The target is Immunity protein 53 from Eubacteriales, or possibly one domain of it: MKDTKTEFYQAVSCGQEIEFSYNGKHYFESRDSNNDWYIYCEESKEKQRFISSNELLLHAKFADKNINDIWEDIIIDYIL

The starting binder is a nanobody (VHH), numbered sequentially along its chain: EVQLQASGGGLVQAGGSLRLSCAASRSIANFYILGWYRQAPGKQRELVASIIDRDITVYPDSVKGRFAISRDNAENTVYLQMNSLKPEDTAVYYCNTYSRSGEEFWGQGTQVTVSS

Predicted complex (target, then binder):
């Protein structure tokens, strides 16, 4: 099984759509354009927007934690 | 401030290889993301390889298996090894770094031309 961290970085950096779960909440990552990347939380209806995949990876928040602090708790549900 | 100098481009026959270098003016050991991008005339700039969080390498399908990104922290240099080159790889190649504080730095481009 590939490492969750590697799969997430690969999908986000290359513009793939990804569905994942953290702490019982369901998230969707995608982009609308090369300058408009987002993460959507189904439960809170909140959308976080970023100008690049690098900004998303650096700044996205999940209940006040950054993705790099929660890799062990992330479950990737689907990569398109 | 980080200054980046990309080099190693040139004209090469299809099937050939090139290695690009990107020399940084200071240490790159602790940068969050190091990357190579390319832009062909009339197209948008696209990622071709990156190193994320020190050691995770990422490649789009178009170059996976043919290109390899690496770094030498003692030389403050990022490399892109390009093998099995195709005419569609013709572009200006740019290196890029992203600090852990969110600062982004770009090098000047180096031209790669692949002839059939």
């Amino acid at each position: 099984m590939k490492d969750t961290k590697t799969e997430f970085y690969q999908a986000v950096s290359c513009g793939q759509e990804i569905e994942f779960s953290y702490n019982g909440k369901h998230y969707f990552e995608s982009r609308d354009s090369n300058n408009d990347w987002y993460i959507y939380c189904e439960e809170s209806k909140e959308k976080q927007r970023f100008i690049s995949s690098n900004e998303l990876l650096l700044h996205a928040k999940f209940a006040d934690k950054n993705i790099n602090d929660i890799w062990e708790d992330i479950i990737i549900d689907y990569i398109l | 401030e980080v200054q980046l100098q990309a080099s190693g481009g040139g004209l090469v026959q299809a099937g050939g290889s090139l290695r690009l270098s990107c020399a940084a003016s200071r240490s790159i050991a602790n940068f969050y993301i190091l990357g190579w991008y390319r832009q062909a005339p009339g197209k948008q700039r696209e990622l071709v390889a990156s190193i994320i969080d020190r050691d995770i390498t990422v490649y789009p399908d178009s170059v996976k298996g043919r290109f390899a990104i690496s770094r030498d922290n003692a030389e403050n240099t990022v490399y892109l090894q390009m093998n099995s080159l195709k005419p569609e790889d013709t572009a200006v190649y740019y290196c890029n770094t992203y600090s852990r504080s969110g600062e982004e730095f770009w090098g000047q481009g180096t031209q790669v031309t692949v002839s059939s």

The site is helical. The binder's CDR2 and nearby framework lie against target Lys5, Thr6, Tyr9, Gln10, Ser13 and Cys14, while CDR1 and CDR3 meet target Asn54, Glu55, Leu57, Leu58 and Asn68. All structures and binding effects here are computed, not measured. Each step mutates the parent, the best binder so far, and is compared with it.

## Step 1: Tyr98Lys + Ser101Ala

In CDR3, Tyr98 packs against target Asn54, Glu55 and Leu58 and hydrogen-bonds to Glu55. Ser101 only grazes Leu58. Is the binder worse than the parent after these mutations?

Prediction: Yes, it binds far worse.

No reliable pose emerges. Lysine might pair with Glu55, but holding a charge near Leu58 may cost more than that repays. Ser101Ala could also contribute.

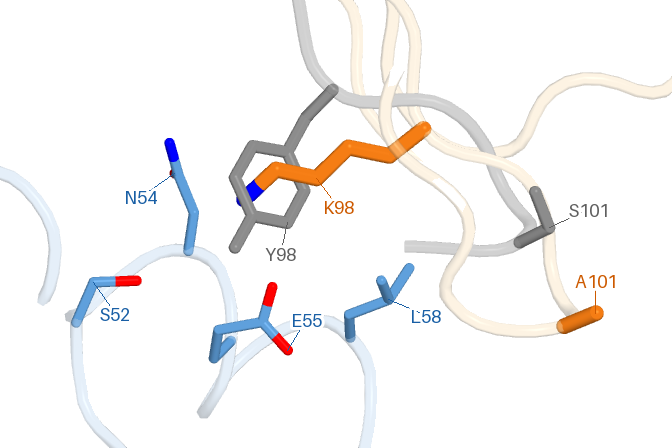
Tyr98Lys + Ser101Ala near target Asn54, Glu55 and Leu58, with old side chains gray, new ones orange and target residues blue. In every panel, a dashed line is a polar contact in that particular model; the text goes by what most predictions agree on, which may be fewer bonds.

## Step 2: Asp53Trp + Thr57Asn

In CDR2, Asp53 rests against target Lys5 and Tyr9 and forms a salt bridge with Lys5. Thr57 brushes Gln10. What is the effect on binding?

Prediction: Negative, and strongly so.

The binder cannot be placed with confidence. Tryptophan removes the charge that pairs with Lys5 and adds bulk, making it the likelier cause, though the mutations are not separated.

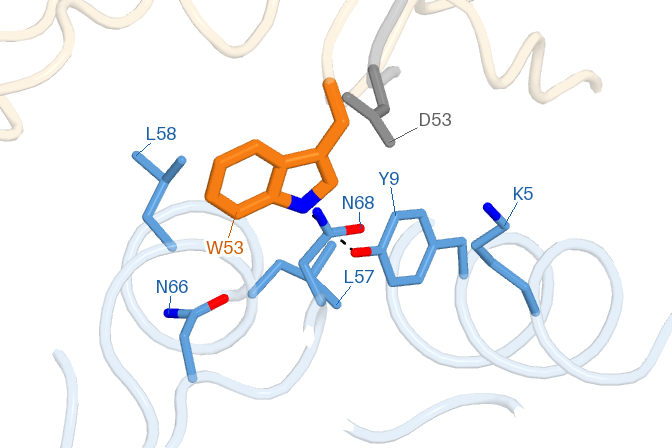
Asp53Trp near target Lys5, Tyr9, Leu57 and Leu58.

## Step 3: Tyr32Pro

In CDR1, Tyr32 packs on target Leu57 and Leu58 and hydrogen-bonds to Asn68 and the Leu57 backbone. How does the mutation affect the thermodynamic favourability of binding?

Prediction: It goes down.

Proline keeps only the Leu58 contact. Binder Ile33 now reaches Leu58 too, but Asp53 loses its packing on target Tyr9. Proline probably covers too little of the leucine patch, and may constrain the loop.

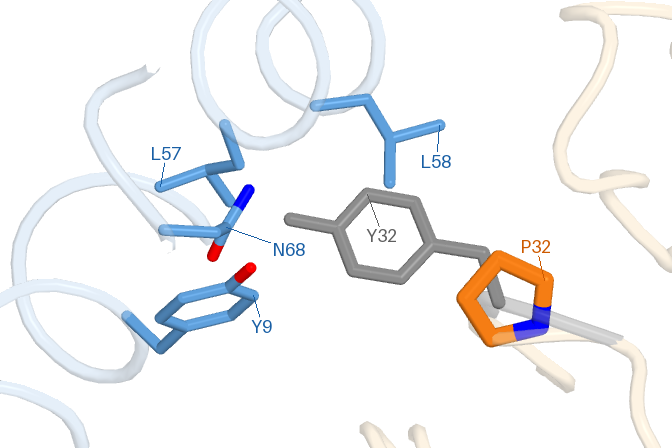
Tyr32Pro near target Leu57, Leu58 and Asn68.

## Step 4: Ile52Phe

Ile52, in CDR2, packs on target Tyr9. Is the mutation favourable or unfavourable for binding?

Prediction: Highly unfavourable.

The model finds no convincing complex. Phenylalanine is also hydrophobic, so the space beside Tyr9 probably suits isoleucine's particular shape.

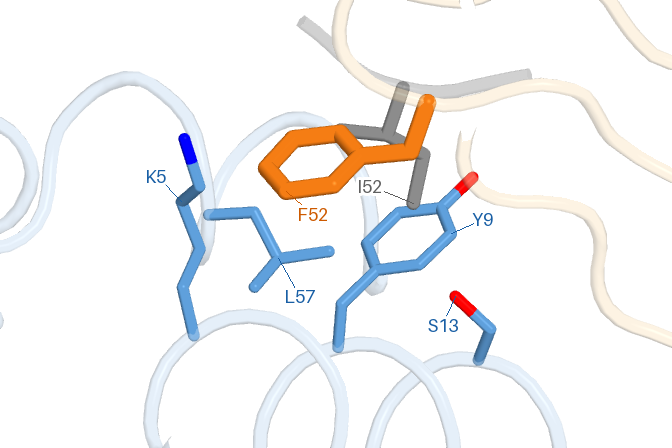
Ile52Phe near target Tyr9, Ser13 and Leu57.

## Step 5: Tyr32Phe

Binder Tyr32 lies on target Leu57 and Leu58, with hydrogen bonds to Asn68 and the Leu57 backbone. Is this variant worth pursuing for binding?

Prediction: Yes, it binds better, and becomes the parent.

Phe32 still packs on both leucines. The hydrogen bonds disappear, as does the one from binder Tyr98 to target Glu55. The ring seems to be what matters, and the hydroxyl may not have repaid the cost of leaving water.

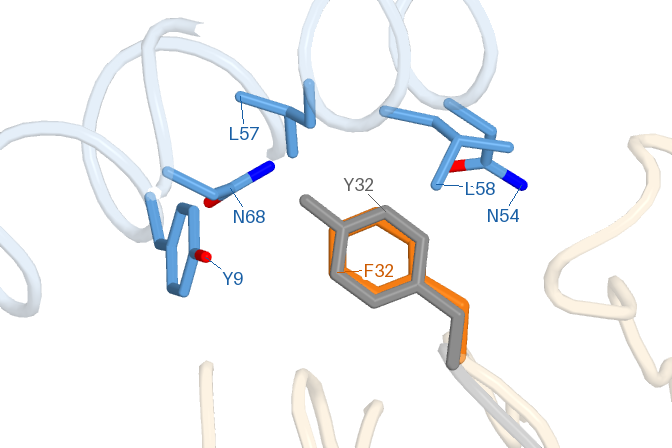
Tyr32Phe near target Leu57, Leu58 and Asn68.

## Step 6: Ile52Met + Ile56Lys

In CDR2, Ile52 touches target Tyr9, and Ile56 packs on Lys5, Thr6 and Tyr9. Does this variant bind worse than the parent?

Prediction: Yes, much worse.

No dependable pose is found. Methionine lacks isoleucine's branched shape, and lysine brings a positive charge near target Lys5. Either could be responsible.

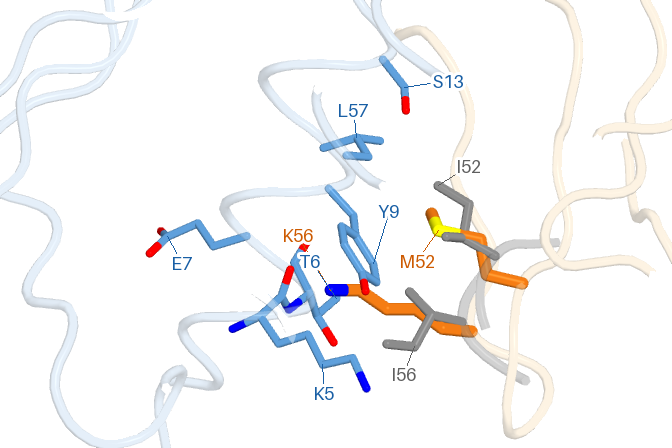
Ile52Met + Ile56Lys, laid onto the parent's pose, near target Lys5, Thr6 and Tyr9.

## Step 7: Ile33Val + Asn96Tyr

Ile33 in CDR1 packs on target Asn54, which Asn96 in CDR3 hardly reaches. How do these mutations affect binding?

Prediction: Positive. Both are carried forward.

Val33 keeps the packing and Tyr96 hydrogen-bonds to Asn54, while binder Tyr98 stops packing on target Glu55. The longer tyrosine plausibly spans a gap that asparagine cannot, perhaps with valine making room, but the credit belongs to the pair.

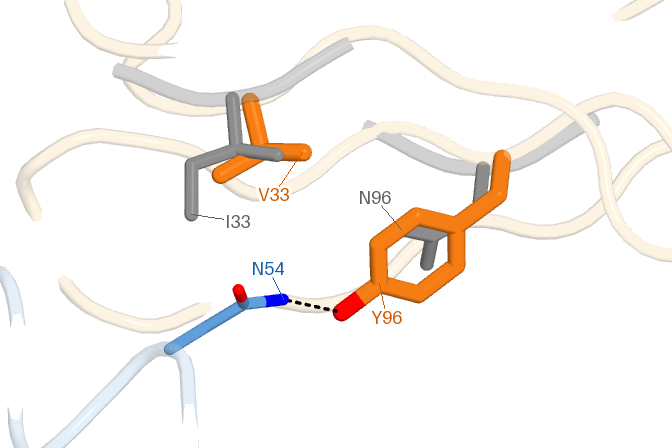
Ile33Val + Asn96Tyr around target Asn54.

## Step 8: Val58Thr

Val58, in CDR2, packs on target Gln10. What happens to the thermodynamic favourability of binding?

Prediction: It falls sharply.

Thr58 still touches Gln10. Binder Phe32 gains packing on target Asn54, and hydrogen bonds form from the Thr57 backbone to Gln10 and from Tyr98 to Glu55, while framework Leu47 leaves target Ser13. These contacts do not readily explain so large a drop. Threonine has valine's shape, so partly burying its hydroxyl may be the cost.

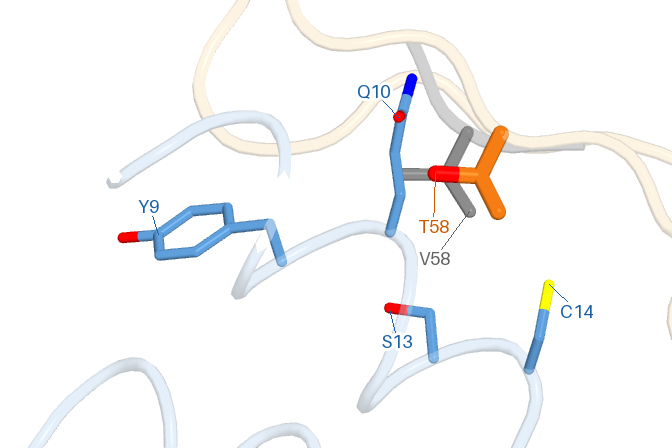
Val58Thr near target Tyr9, Gln10 and Ser13.

## Step 9: Val58Ile + Tyr59Gln

In CDR2, Val58 rests on target Gln10, and Tyr59 hydrogen-bonds to Gln10 through its own backbone. Is this pair favourable or unfavourable for binding?

Prediction: Unfavourable.

Ile58 packs on both Tyr9 and Gln10, Gln59 keeps the backbone bond, and binder Tyr98 regains its packing and hydrogen bond with target Glu55. The contacts leave the loss unexplained. Isoleucine may crowd the helix, or the Tyr59 ring may support the binder's own structure.

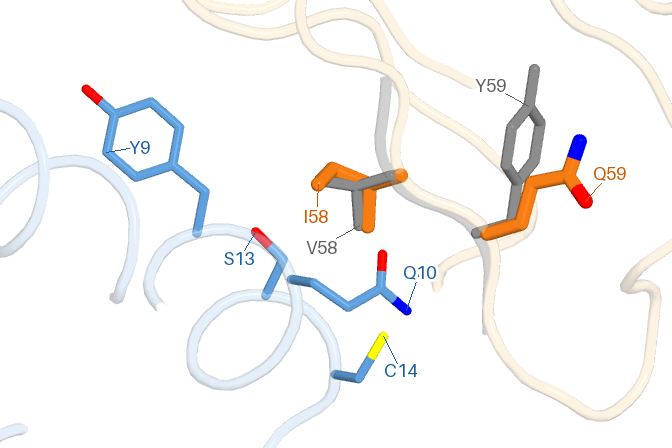
Val58Ile + Tyr59Gln near target Tyr9 and Gln10.

## Step 10: Val33Tyr + Tyr59Ser

Val33 in CDR1 packs on target Asn54, and the backbone of Tyr59 in CDR2 bonds to Gln10. Does this variant merit pursuing for binding?

Prediction: No, it binds worse.

Both contacts survive and binder Tyr98 again engages target Glu55, so the contacts offer no explanation. Tyr33 may be too bulky beside Tyr96. As in step 9, losing the Tyr59 ring may also matter.

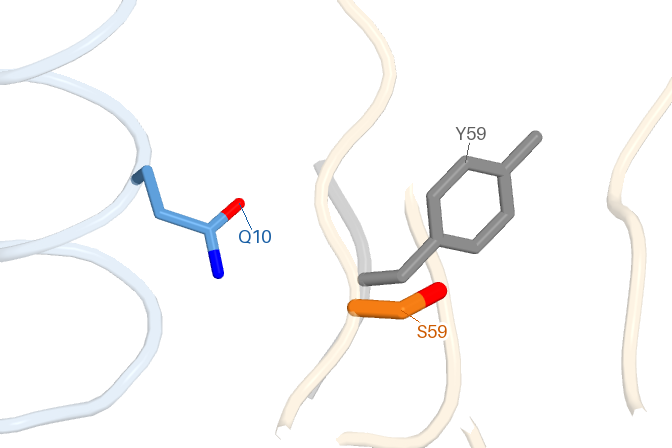
Tyr59Ser beside target Gln10.

## Step 11: Ile52Trp + Tyr96Ser

Ile52 in CDR2 lies against target Tyr9, and Tyr96 in CDR3 hydrogen-bonds to Asn54. Is the result a worse binder than the parent?

Prediction: Yes, by a wide margin.

Trp52 touches Tyr9 and Leu57, and binder Tyr98 regains target Glu55. However, Ser96 makes no lasting contact, and binder Asp53 loses its packing on target Lys5. Tryptophan may shift CDR2, and serine looks too short to reach Asn54.

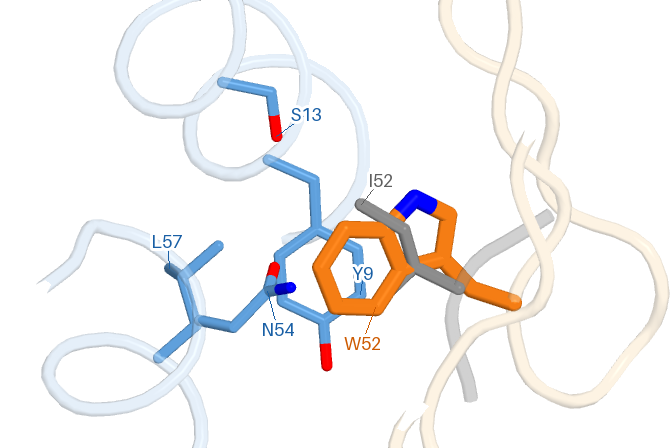
Ile52Trp near target Tyr9 and Leu57.

## Step 12: Ile52Leu + Ser99Gly

Ile52 in CDR2 packs on target Tyr9, while Ser99 in CDR3 skims Leu58. What is the effect on binding?

Prediction: Negative, and the loss is large.

Leu52 and Gly99 keep these contacts, and hydrogen bonds appear from the binder's Thr57 backbone to target Gln10 and from Tyr98 to Glu55. None of this accounts for the loss. Glycine may loosen CDR3, but the poor showing of every Ile52 replacement suggests that isoleucine's branching near the backbone matters.

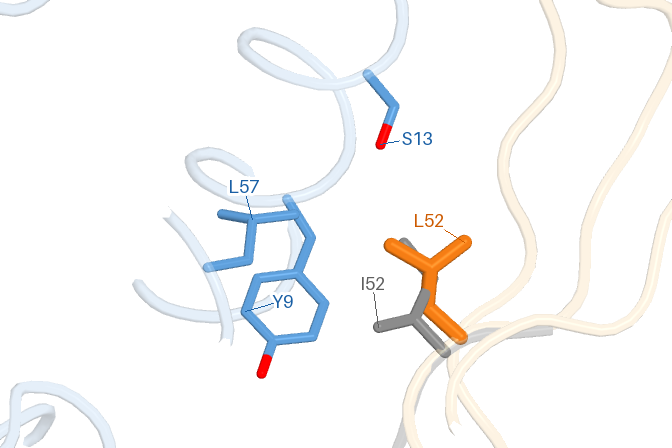
Ile52Leu near target Tyr9, Ser13 and Leu57.

## Step 13: Tyr98Leu + Gly102Ser

In the parent's CDR3, Tyr98 packs only on target Asn54, and Gly102 has no steady contact. How is the thermodynamic favourability of binding affected?

Prediction: It goes up, and this variant becomes the parent.

Leu98 keeps the Asn54 packing, Ser102 hydrogen-bonds to target Glu55 and His59, and framework Tyr37 gains a hydrogen bond to Asn54. The smaller leucine may let the binder settle closer while serine supplies a polar partner, though neither is tested alone.

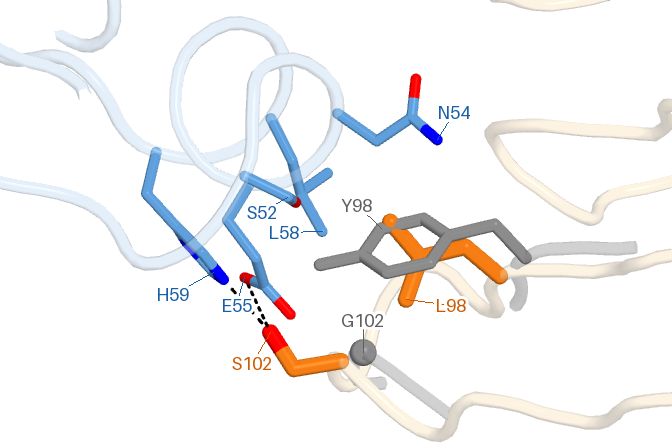
Tyr98Leu + Gly102Ser near target Asn54, Glu55 and His59.

## Step 14: Val33Ile + Tyr96Asn

Val33 in CDR1 packs on target Asn54, and Tyr96 in CDR3 hydrogen-bonds to it. Is restoring their starting residues favourable or unfavourable for binding?

Prediction: Unfavourable.

Ile33 still packs on Asn54, but Asn96 scarcely touches it. This mirrors step 7 and points to the Tyr96 hydrogen bond, although the positions again change together.

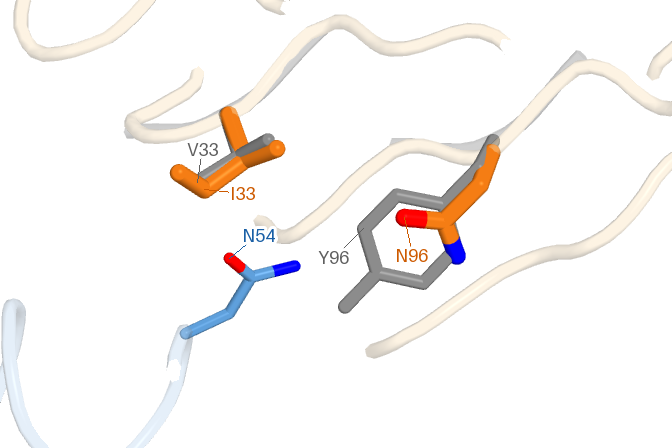
Val33Ile + Tyr96Asn around target Asn54.

## Step 15: Asp53Gln

Asp53, in CDR2, packs on target Lys5 and Tyr9 and is salt-bridged to Lys5. Is this variant one to pursue for binding?

Prediction: No, it binds far worse.

Gln53 makes only glancing contact with Lys5, Tyr9 and Asn68, and the salt bridge is gone. Together with step 2, this single mutation suggests that a short, negatively charged side chain anchors CDR2.

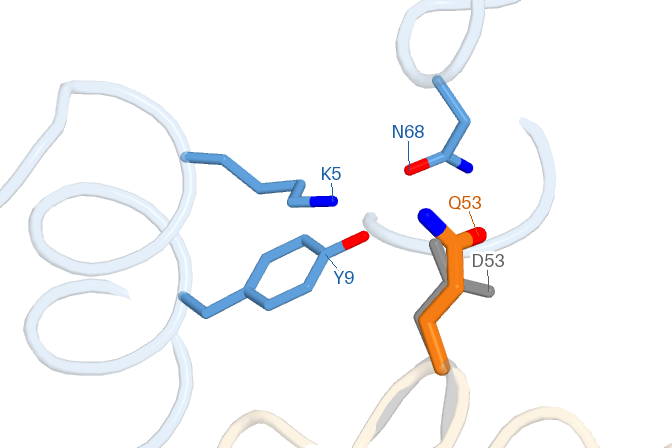
Asp53Gln near target Lys5, Tyr9 and Asn68.

## Step 16: Phe32Leu + Leu98Ile

Phe32 in CDR1 covers target Leu57 and Leu58, and Leu98 in CDR3 packs on Asn54. Do these mutations make a worse binder than the parent?

Prediction: Yes, a much worse one.

The model settles on no trustworthy pose. Leucine may not cover the patch as a flat ring does, or isoleucine may fit poorly at position 98. Their effects cannot be separated.

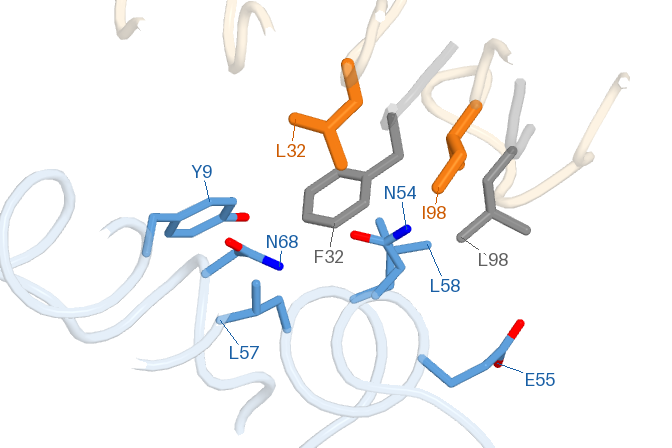
Phe32Leu + Leu98Ile near target Asn54, Leu57 and Leu58.

## What the target wants

The best design, from step 13, carries Tyr32Phe + Ile33Val + Asn96Tyr + Tyr98Leu + Gly102Ser: EVQLQASGGGLVQAGGSLRLSCAASRSIANFFVLGWYRQAPGKQRELVASIIDRDITVYPDSVKGRFAISRDNAENTVYLQMNSLKPEDTAVYYCYTLSRSSEEFWGQGTQVTVSS

It is predicted to bind far better than the start, with a confidently modelled interface. Its framework also contributes, with Leu47 packing on target Ser13 and Gln44 hydrogen-bonding to Asn34 in a target loop.

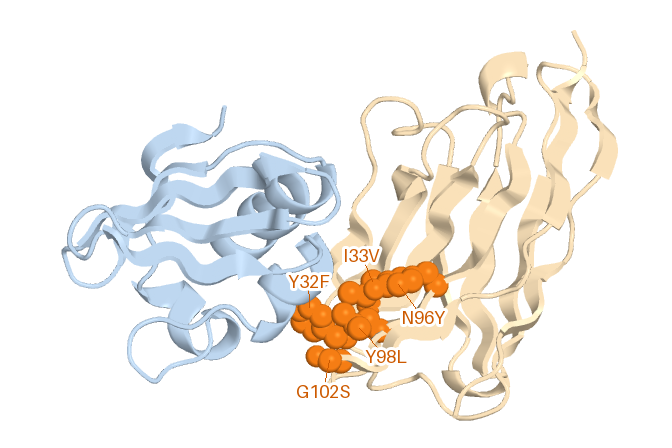
The whole final complex, with the target pale blue, the binder pale orange and side chains that differ from the start as orange spheres.

Along the target helix from Lys5 to Ser13, the predictions favor the original CDR2: isoleucine at 52 against Tyr9, aspartate at 53 paired with Lys5, and nonpolar valine at 58. They also favor keeping Ile56 and Tyr59, though these are changed only alongside other mutations.

On target Leu57 and Leu58, they favor an aromatic ring without a hydroxyl, Phe32. Around target Asn54, they favor modest hydrophobic side chains, Val33 and Leu98, with Tyr96 and Tyr37 reaching in to hydrogen-bond. Target Glu55 and His59 are served by a small polar partner, Ser102. These preferences at 33, 96, 98 and 102 rest on paired mutations.

The predictions argue against reshaping Ile52, removing the charge at 53, adding a hydroxyl at 58 or losing the ring at 32, and more tentatively against lysine at 56 or 98. Extra contacts alone are a poor guide, since several variants gain hydrogen bonds and are still predicted to bind worse.